# Editing an antibody against an archaeal ferredoxin

The surface this antibody covers is a patch of strands, loops and short helical stretches on a ferredoxin from a Thermoprotei archaeon. The binder is an Fv with a heavy chain (HC) and a light chain (LC).

Target: MPEYKVIVDREVCIACRLAPALCPEVFESDNYGKTIVKEEFRVKQDGKYSEGIIGDDLLECVQRAAKNCPVQAIKIEKIEF

Starting design: VH: QVQLVQSGAEVKKPGSSVKVSCKASGGTSDINAFSWVRQAPGQGLEWMGWIYMNFGITNYAQKFQGRVIITADESSNTAYMELNSLKSEDTAVYYCAKSSLYEDIGDYITYYYVITIWGQGTMVTVSS VL: DIVLTQTPLSLPVSLGDQASISCRSSQSLLDSFGGDLFHWYLQKPGQSPKLLIYKVSNRESGVPDRFSGSGSGTDFTLKISRVEAEDLGVYFCSQVLRYNIYTFGAGTKLELK

Folding the sequences together gives this model.
Amino acid sequence: MPEYKVIVDREVCIACRLAPALCPEVFESDNYGKTIVKEEFRVKQDGKYSEGIIGDDLLECVQRAAKNCPVQAIKIEKIEF
Amino acid sequence: QVQLVQSGAEVKKPGSSVKVSCKASGGTSDINAFSWVRQAPGQGLEWMGWIYMNFGITNYAQKFQGRVIITADESSNTAYMELNSLKSEDTAVYYCAKSSLYEDIGDYITYYYVITIWGQGTMVTVSS
Amino acid sequence: DIVLTQTPLSLPVSLGDQASISCRSSQSLLDSFGGDLFHWYLQKPGQSPKLLIYKVSNRESGVPDRFSGSGSGTDFTLKISRVEAEDLGVYFCSQVLRYNIYTFGAGTKLELK
């Protein structure tokens, strides 16, 4: 079953709140309005990155958030077995 | 085939303002990111800012922060750039430019914008 | 802010020459995923700029294979293997890595001797 790693670059993010609006299932805003991966999916978070793992059923939602991010803050990595 | 058509040349006095328009036509795009870039006579390109038209999100170069206002009318596919408190050094050709969304598929799936389409330019001359 | 320094500022050539233009960034453009958002534009006399090479080395559609880009991090190069008359003009490097701010080099004028 394919899984995907979603990586949000918090240094690049301009707090536009688009990703939480476009894919609220996966993304939320931190205290400064910057995008982070929701705790239920989160595997790592520090000052530079918020990272999570999602299944194939959420990929399209995450891709829509990534495509509409004007600062290219969201990356997606396919995880293969 | 997106085309960008800008408003005509303007002659302005110091201290006044100018508003240049840029209408996109001739194609469709899911993403409408527009930049304004100026070029003083005999000089290089200077990026001023951009707007993400669908959501009205803007970002300005630090040099122009507080003097430039970039707006858009999504219904007419038109972007605008207003520069206030004009000085003689603001004499330049002002370009609007549209970014295209590119996909890179490797170890990561990434999306990024590249300025690909430029308007014809609008000459703004600031003199007494 | 990131500064892009182009050398040379003027490059006189004869048609058929090989040409090389350098662009140096004041900071590394390498992002955490290994990609440099670094692009080359050509502005011919009296025209608007046109995209030539995107993301260091990828030729935009319609750009001849005599153009090649290379580099990583802070040092980038555009090469033209055999200069033709249609290649004359001003070449600008550009980047957009941090703060989604575009920065352009000062330009390199490719002109006939």

Binder residues carry HC or LC, and unprefixed residues belong to the target. Numbering runs sequentially along each chain, not by an antibody scheme. Every structure and outcome here is a computer prediction, not a measurement. Each design is compared with the template, the best design so far.

## HC Y108H + HC Y112R

What happens when two CDR-H3 tyrosines, HC Y108 against E77 and HC Y112 against Q72, become histidine and arginine?

The design underperforms in silico. The histidine touches K75 and hydrogen-bonds to E77, and the arginine stays against Q72, but LC N100 loses V71. These contacts do not clearly explain the decline.

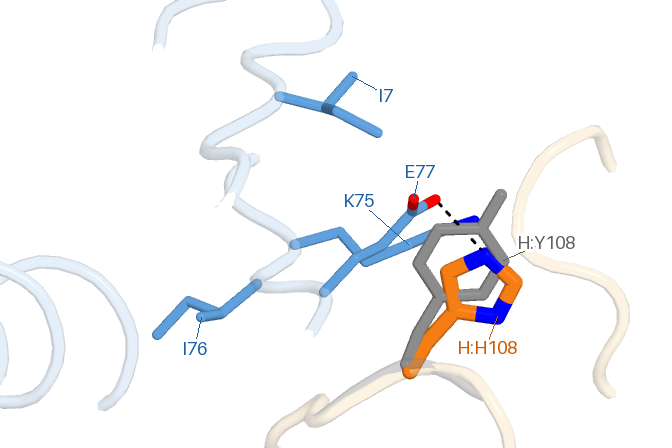
HC Y108H near target K75, I76 and E77, with the old side chain gray, the new one orange and target residues blue. Here and below, any dashes link polar atoms that lie close in one sampled model; the text follows the consensus of the predictions, so the two can differ.

## HC L101E + HC Y111A

HC L101 rests on K67, while HC Y111 lies against A66 and K67 and hydrogen-bonds to Q63. How do glutamate and alanine fare in these CDR-H3 positions?

The modelled interaction gets much weaker, and no reliable pose emerges. Alanine cannot cover the helix as a ring does, a plausible cause, though the glutamate may contribute.

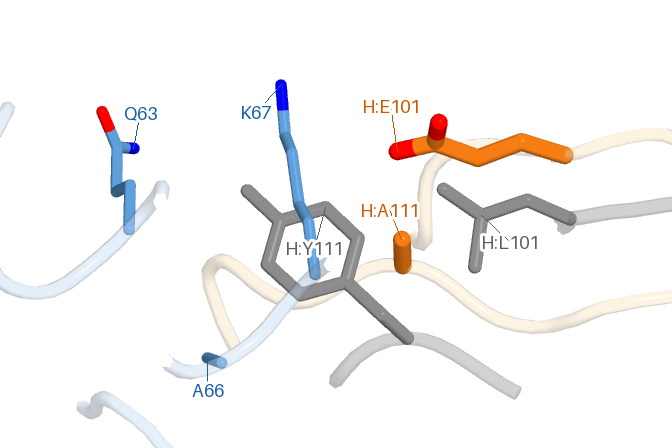
HC Y111A + HC L101E beside target Q63, A66 and K67.

## HC I31N + HC F55Y

What follows from changing HC I31, which grazes K67 and N68 from CDR-H1, and HC F55, which meets L18 from CDR-H2?

The pair is predicted to be neutral and is not kept. The asparagine makes no lasting contact, while the tyrosine still meets L18, suggesting that either aromatic ring serves there.

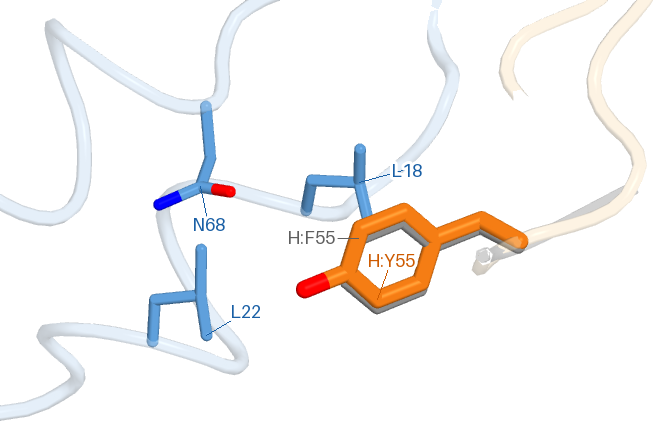
HC F55Y near target L18, L22 and N68.

## HC Y108P + HC Y111D

Can proline and aspartate stand in for the rings of HC Y108, on E77, and HC Y111, on Q63, A66 and K67?

This is predicted to be strongly deleterious, leaving the binder's placement uncertain. Aspartate offers little nonpolar surface to the helix and proline restricts the loop backbone, so either could be responsible.

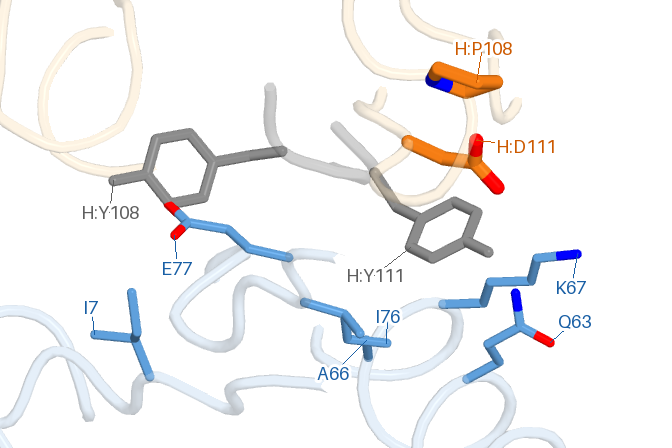
HC Y111D + HC Y108P near target Q63, A66, K67 and E77.

## HC W50F + HC F55Y + LC N100Q

HC W50 touches P70, HC F55 touches L18, and LC N100 in CDR-L3 touches V71. What does a chemically similar replacement at each do?

Predicted binding is about the same, so the template stays. HC F50 keeps P70, HC Y55 keeps L18 and adds a hydrogen bond to N68, and LC Q100 only brushes V71. Preserving the aromatic contacts probably accounts for the tolerance.

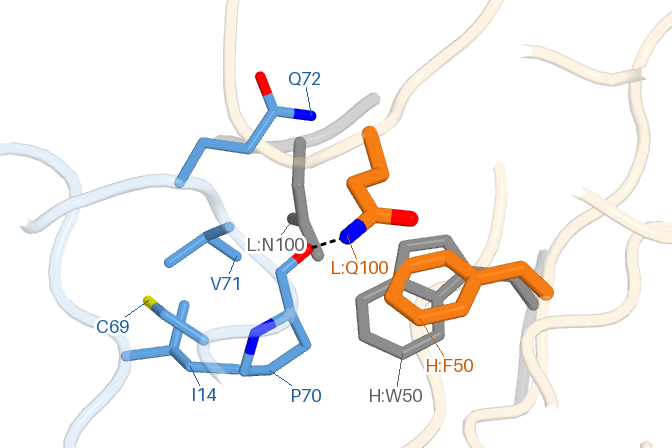
LC N100Q + HC W50F near target P70, V71 and Q72.

## HC L101F + HC I109N + HC Y111R

HC L101 contacts K67, HC I109 pairs its backbone with I76, and HC Y111 spans Q63, A66 and K67. How does CDR-H3 respond when all three change?

The edits are predicted to diminish binding sharply, and the model finds no convincing arrangement. Arginine puts a positive charge near K67 in place of a ring, which may hurt, but its effect is not isolated.

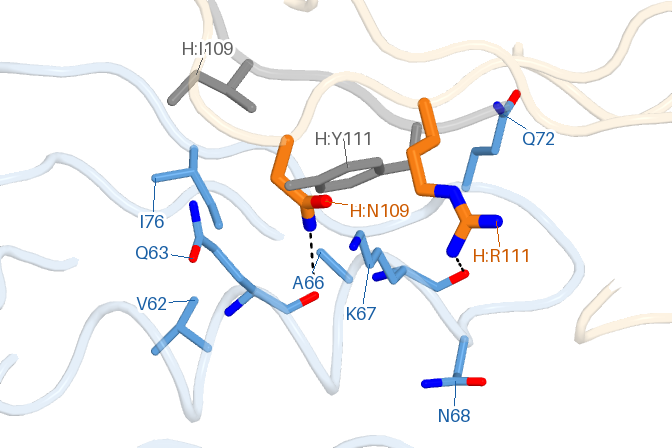
HC Y111R + HC I109N near target Q63, A66, K67 and I76.

## HC Y111Q + LC L97F

What if glutamine takes HC Y111's place on the Q63–K67 helix, while LC L97, which has no steady target contact, becomes phenylalanine?

The design underperforms badly in silico and has no dependable pose. Glutamine can hydrogen-bond but lacks a broad, flat face. With HC Y111 replaced in every such collapse so far, its loss is the likelier cause.

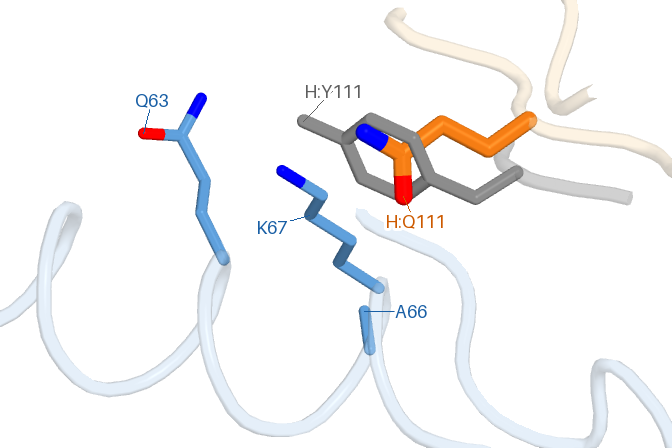
HC Y111Q beside target Q63, A66 and K67.

## LC S32T + LC F33W

In CDR-L1, LC S32 hydrogen-bonds to Y49 and LC F33 lies against I7 and K75. What comes of enlarging both?

The modelled interaction is essentially unchanged, and neither edit is kept. Tryptophan additionally reaches D9, Y49, A73 and I74 and bonds to the Q72 backbone. However, the threonine loses Y49, and other contacts with L18, V71 and Q72 lapse as HC I31 settles against N68. Gains and losses may cancel.

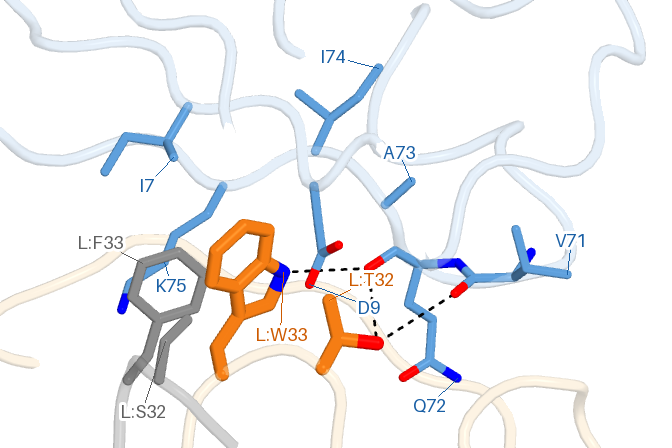
LC F33W + LC S32T near target I7, D9, A73 and K75.

## HC A33I + HC Y113R

HC A33 in CDR-H1 has no steady contact, while HC Y113 touches P70 and hydrogen-bonds to the K67 backbone. How do isoleucine and arginine compare?

They are predicted to boost binding, and this design becomes the template. Isoleucine reaches P70, and arginine bonds to the backbones of K67 and C69. Nonpolar packing on proline and hydrogen bonding to the main chain could both help.

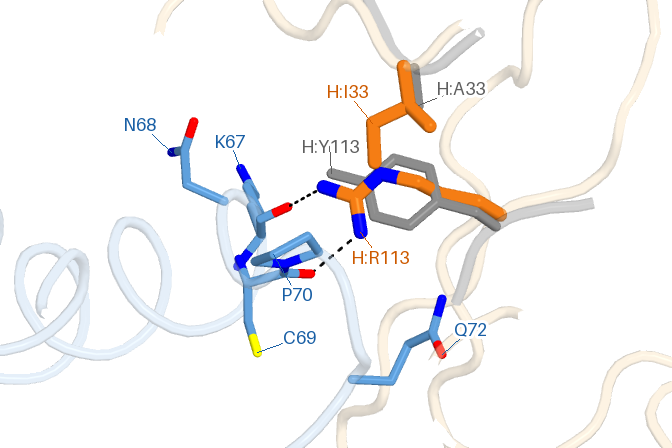
HC Y113R + HC A33I near target K67, C69 and P70.

## HC R113Y + LC V96T + LC Y99G

HC R113 bonds to the K67 and C69 backbones. In CDR-L3, LC V96 has no steady contact, and LC Y99 bonds to the E11 backbone and covers V12, I14 and V71. What results from changing these together?

The modelled interaction gets stronger, and all three edits enter the template, leaving HC A33I as the only heavy-chain change. HC Y113 bonds to the K67 backbone and both touches and bonds to Q72. LC T96 grazes Q72 and LC N100 now rests against it, while LC G99 only skims V12 and V71 and HC Y52 loses its bond to the N68 backbone. Removing the bulky LC Y99 may let the loops settle around Q72.

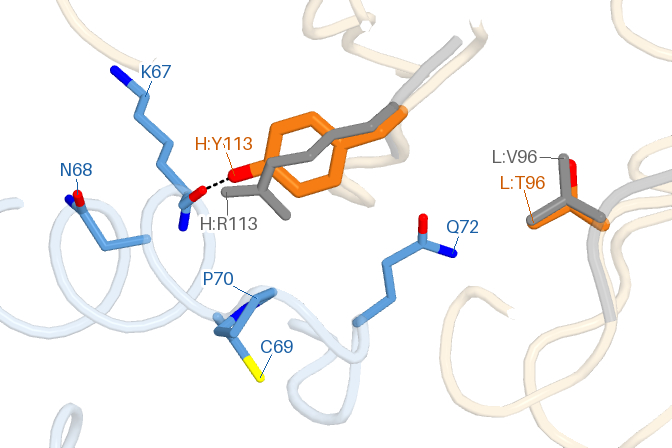
HC R113Y + LC V96T near target K67, P70 and Q72.

## LC E60F + LC L97S

Neither LC E60 in CDR-L2 nor LC L97 in CDR-L3 steadily touches the target. Does changing them matter?

The pair is predicted to be beneficial and joins the template. Neither new residue makes a steady contact. LC T96 gains a backbone hydrogen bond to Q72, while the HC D107 backbone bond to K78, the LC R98 salt bridge to D9 and the LC N100 contact with V71 disappear. The effect may be indirect, as the contacts do not readily explain it.

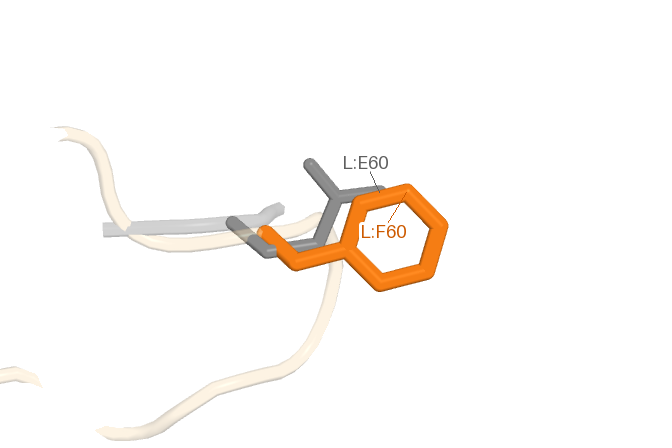
LC E60F, with no target residue close enough to be drawn.

## HC F55H + HC I109K

HC F55 meets L18, and HC I109 both touches I76 and pairs with its backbone. What do more polar side chains do here?

The design underperforms the template in silico. Histidine still meets L18, and lysine keeps the backbone bond but loses the packing against I76. HC Y113 also stops resting on Q72. Both edits probably suit their nonpolar partners less well.

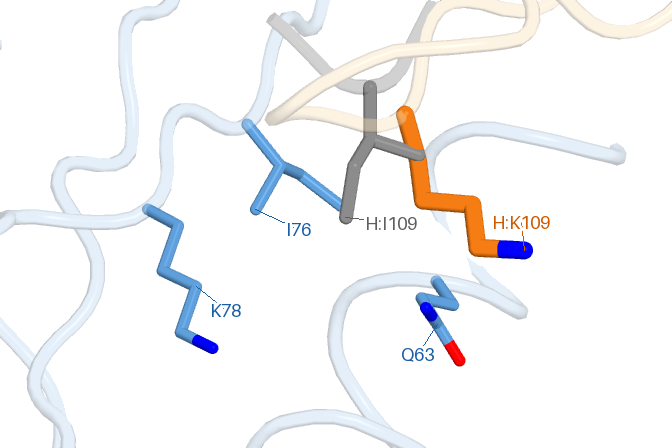
HC I109K near target Q63, I76 and K78.

## HC Y52F + LC T96V + LC G99Y

HC Y52 touches L18 and P70 and hydrogen-bonds to N68, LC T96 bonds to Q72, and LC G99 skims V12, P70 and V71. What if HC Y52 loses its hydroxyl and the other two revert?

Predicted binding falls steeply. Phenylalanine keeps the packing but not the N68 bond. LC Y99 regains E11, V12 and V71, yet LC V96 and HC Y113 both let go of Q72, and HC W50 leaves V71. The returning ring may push the binder off Q72, though the lost hydroxyl could also count.

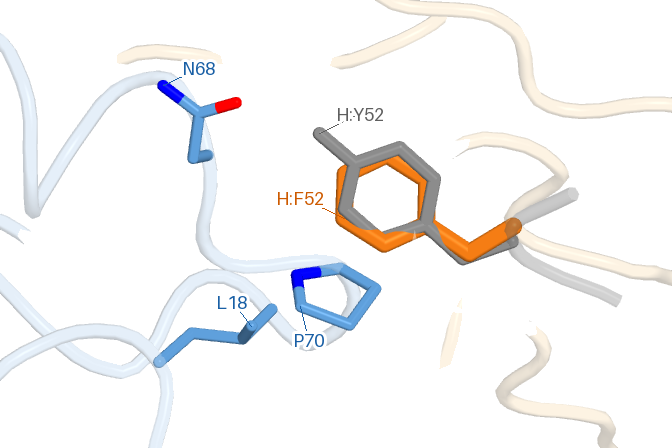
HC Y52F near target L18, N68 and P70.

## HC Y111K + HC Y113D

How do charged residues fare in place of HC Y111, on Q63, A66 and K67, and HC Y113, which engages K67 and Q72?

They are predicted to be highly deleterious, with no trustworthy pose. This fits the other HC Y111 replacements, although the aspartate may add to the damage.

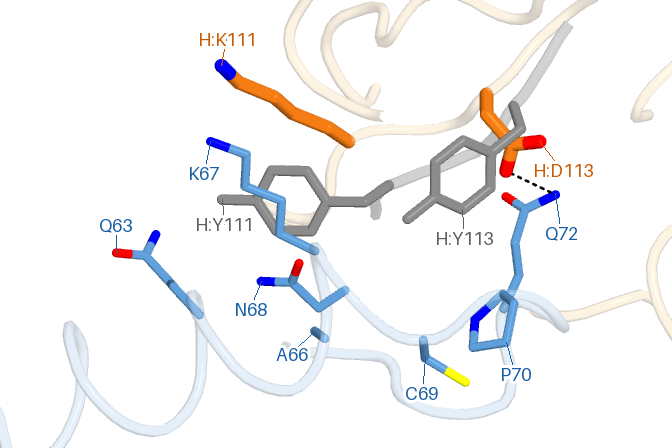
HC Y113D + HC Y111K near target Q63, K67, P70 and Q72.

## HC Y108L + HC Y113P + LC F33Y

HC Y108 covers K75 and E77, HC Y113 engages K67 and Q72, and LC F33 touches I7, D9, Y49, A73 and K75. What is the effect of replacing all three rings?

The result is predicted to be neutral, and the template stands. Leucine keeps E77, proline only brushes P70 and Q72, and LC T96 loses its Q72 bond. LC Y33 hydrogen-bonds to E51 and K75, and bonds to the N68 and K78 backbones return. These gains may offset the losses, so HC Y113 appears replaceable in this setting.

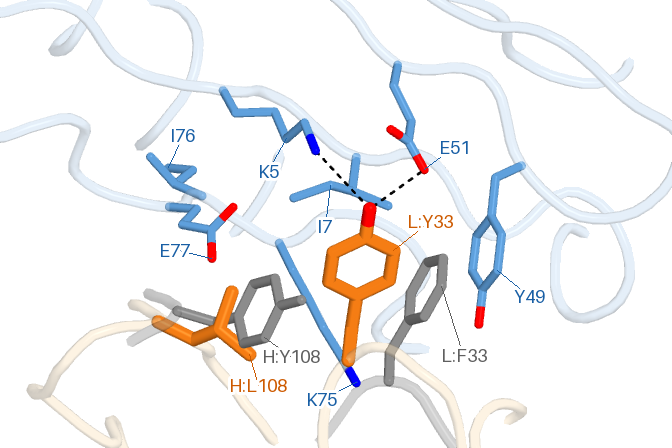
LC F33Y + HC Y108L near target I7, Y49, E51, K75 and E77, with the old binder laid onto the new pose.

## HC F55Y + LC G99Y

What happens with tyrosine at both HC F55, against L18, and LC G99, which skims V12, P70 and V71?

The modelled interaction gets far weaker. HC Y55 keeps L18 and LC Y99 touches V12, but HC Y113 and LC T96 lose their Q72 bonds. Since HC F55Y appeared in two neutral designs on the starting template, bulk at LC 99 is the likelier cause.

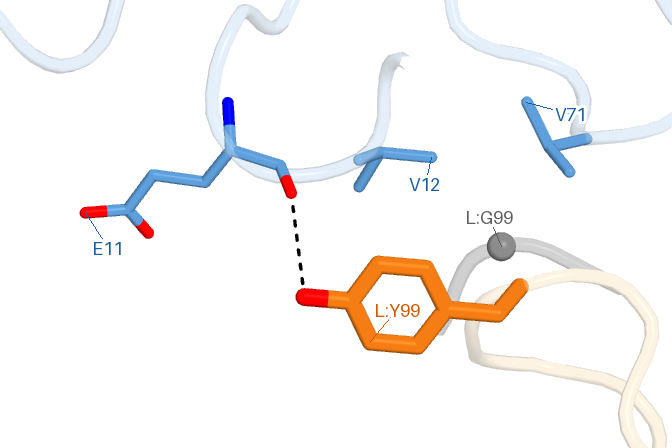
LC G99Y near target E11, V12 and V71.

## HC I109F + LC L37F + LC G99S

HC I109 lies against I76, LC L37 grazes Q72, and LC G99 skims V12, P70 and V71. Is there room for larger residues?

The combination is predicted to diminish binding. HC F109 keeps I76 and adds Y4, while LC F37 and LC S99 make only glancing contacts. HC Y113, LC T96 and LC N100 each lose an interaction with Q72, suggesting that added bulk disturbs the fit there.

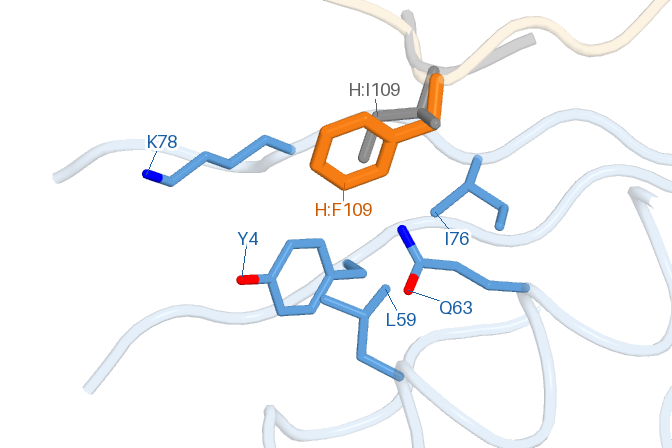
HC I109F near target Y4, I76 and K78.

## HC Y52R + LC F33L + LC N100M

HC Y52 engages L18, N68 and P70, LC F33 spreads over I7, D9, Y49, A73 and K75, and LC N100 touches Q72 and bonds to the P70 backbone. How do arginine, leucine and methionine do?

The design underperforms by a wide margin in silico. Arginine keeps only the N68 bond, and leucine only A73 and K75. Methionine touches V71 and Q72 but cannot make asparagine's side-chain bond, and LC T96 loses Q72. Reduced aromatic coverage and lost hydrogen bonds probably both contribute.

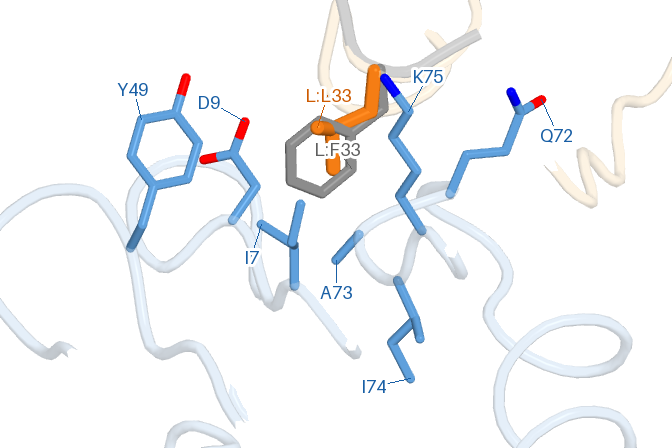
LC F33L near target I7, Y49, A73 and K75.

## The best design

Which design leads overall?

It is the template carrying HC A33I + LC E60F + LC V96T + LC L97S + LC Y99G. It far outperforms the starting design in silico, and its interface is confidently modelled.

Final design: VH: QVQLVQSGAEVKKPGSSVKVSCKASGGTSDINIFSWVRQAPGQGLEWMGWIYMNFGITNYAQKFQGRVIITADESSNTAYMELNSLKSEDTAVYYCAKSSLYEDIGDYITYYYVITIWGQGTMVTVSS VL: DIVLTQTPLSLPVSLGDQASISCRSSQSLLDSFGGDLFHWYLQKPGQSPKLLIYKVSNRFSGVPDRFSGSGSGTDFTLKISRVEAEDLGVYFCSQTSRGNIYTFGAGTKLELK

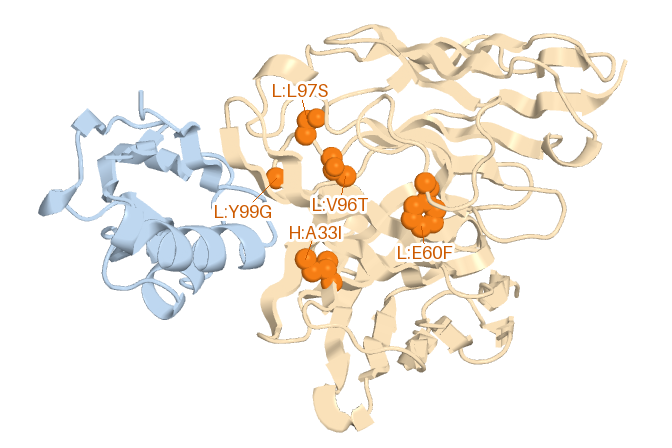
The whole final complex, with the target pale blue, the binder pale orange and side chains that differ from the start as orange spheres.

## What does this target want from a binder?

The predictions favor tyrosine at HC 111, lying across A66 and K67 and bonding to Q63. Every design that replaces it loses a reliable pose, although each also carries other edits.

Around L18 and P70 they favor nonpolar cover: aromatic rings at HC 50 and HC 55, isoleucine at HC 33, and tyrosine at HC 52, which also bonds to N68. Along the strands, they favor isoleucine at HC 109, paired with I76, and an aromatic residue at LC 33 over I7 and K75.

At Q72 they favor a close fit from HC Y113, LC T96 and LC N100, with glycine at LC 99 apparently making room. Once that fit forms, avoid bulk at LC 99. Also avoid trading the rings at HC 52 and HC 111 for charged side chains, and do not assume that extra contacts mean stronger predicted binding.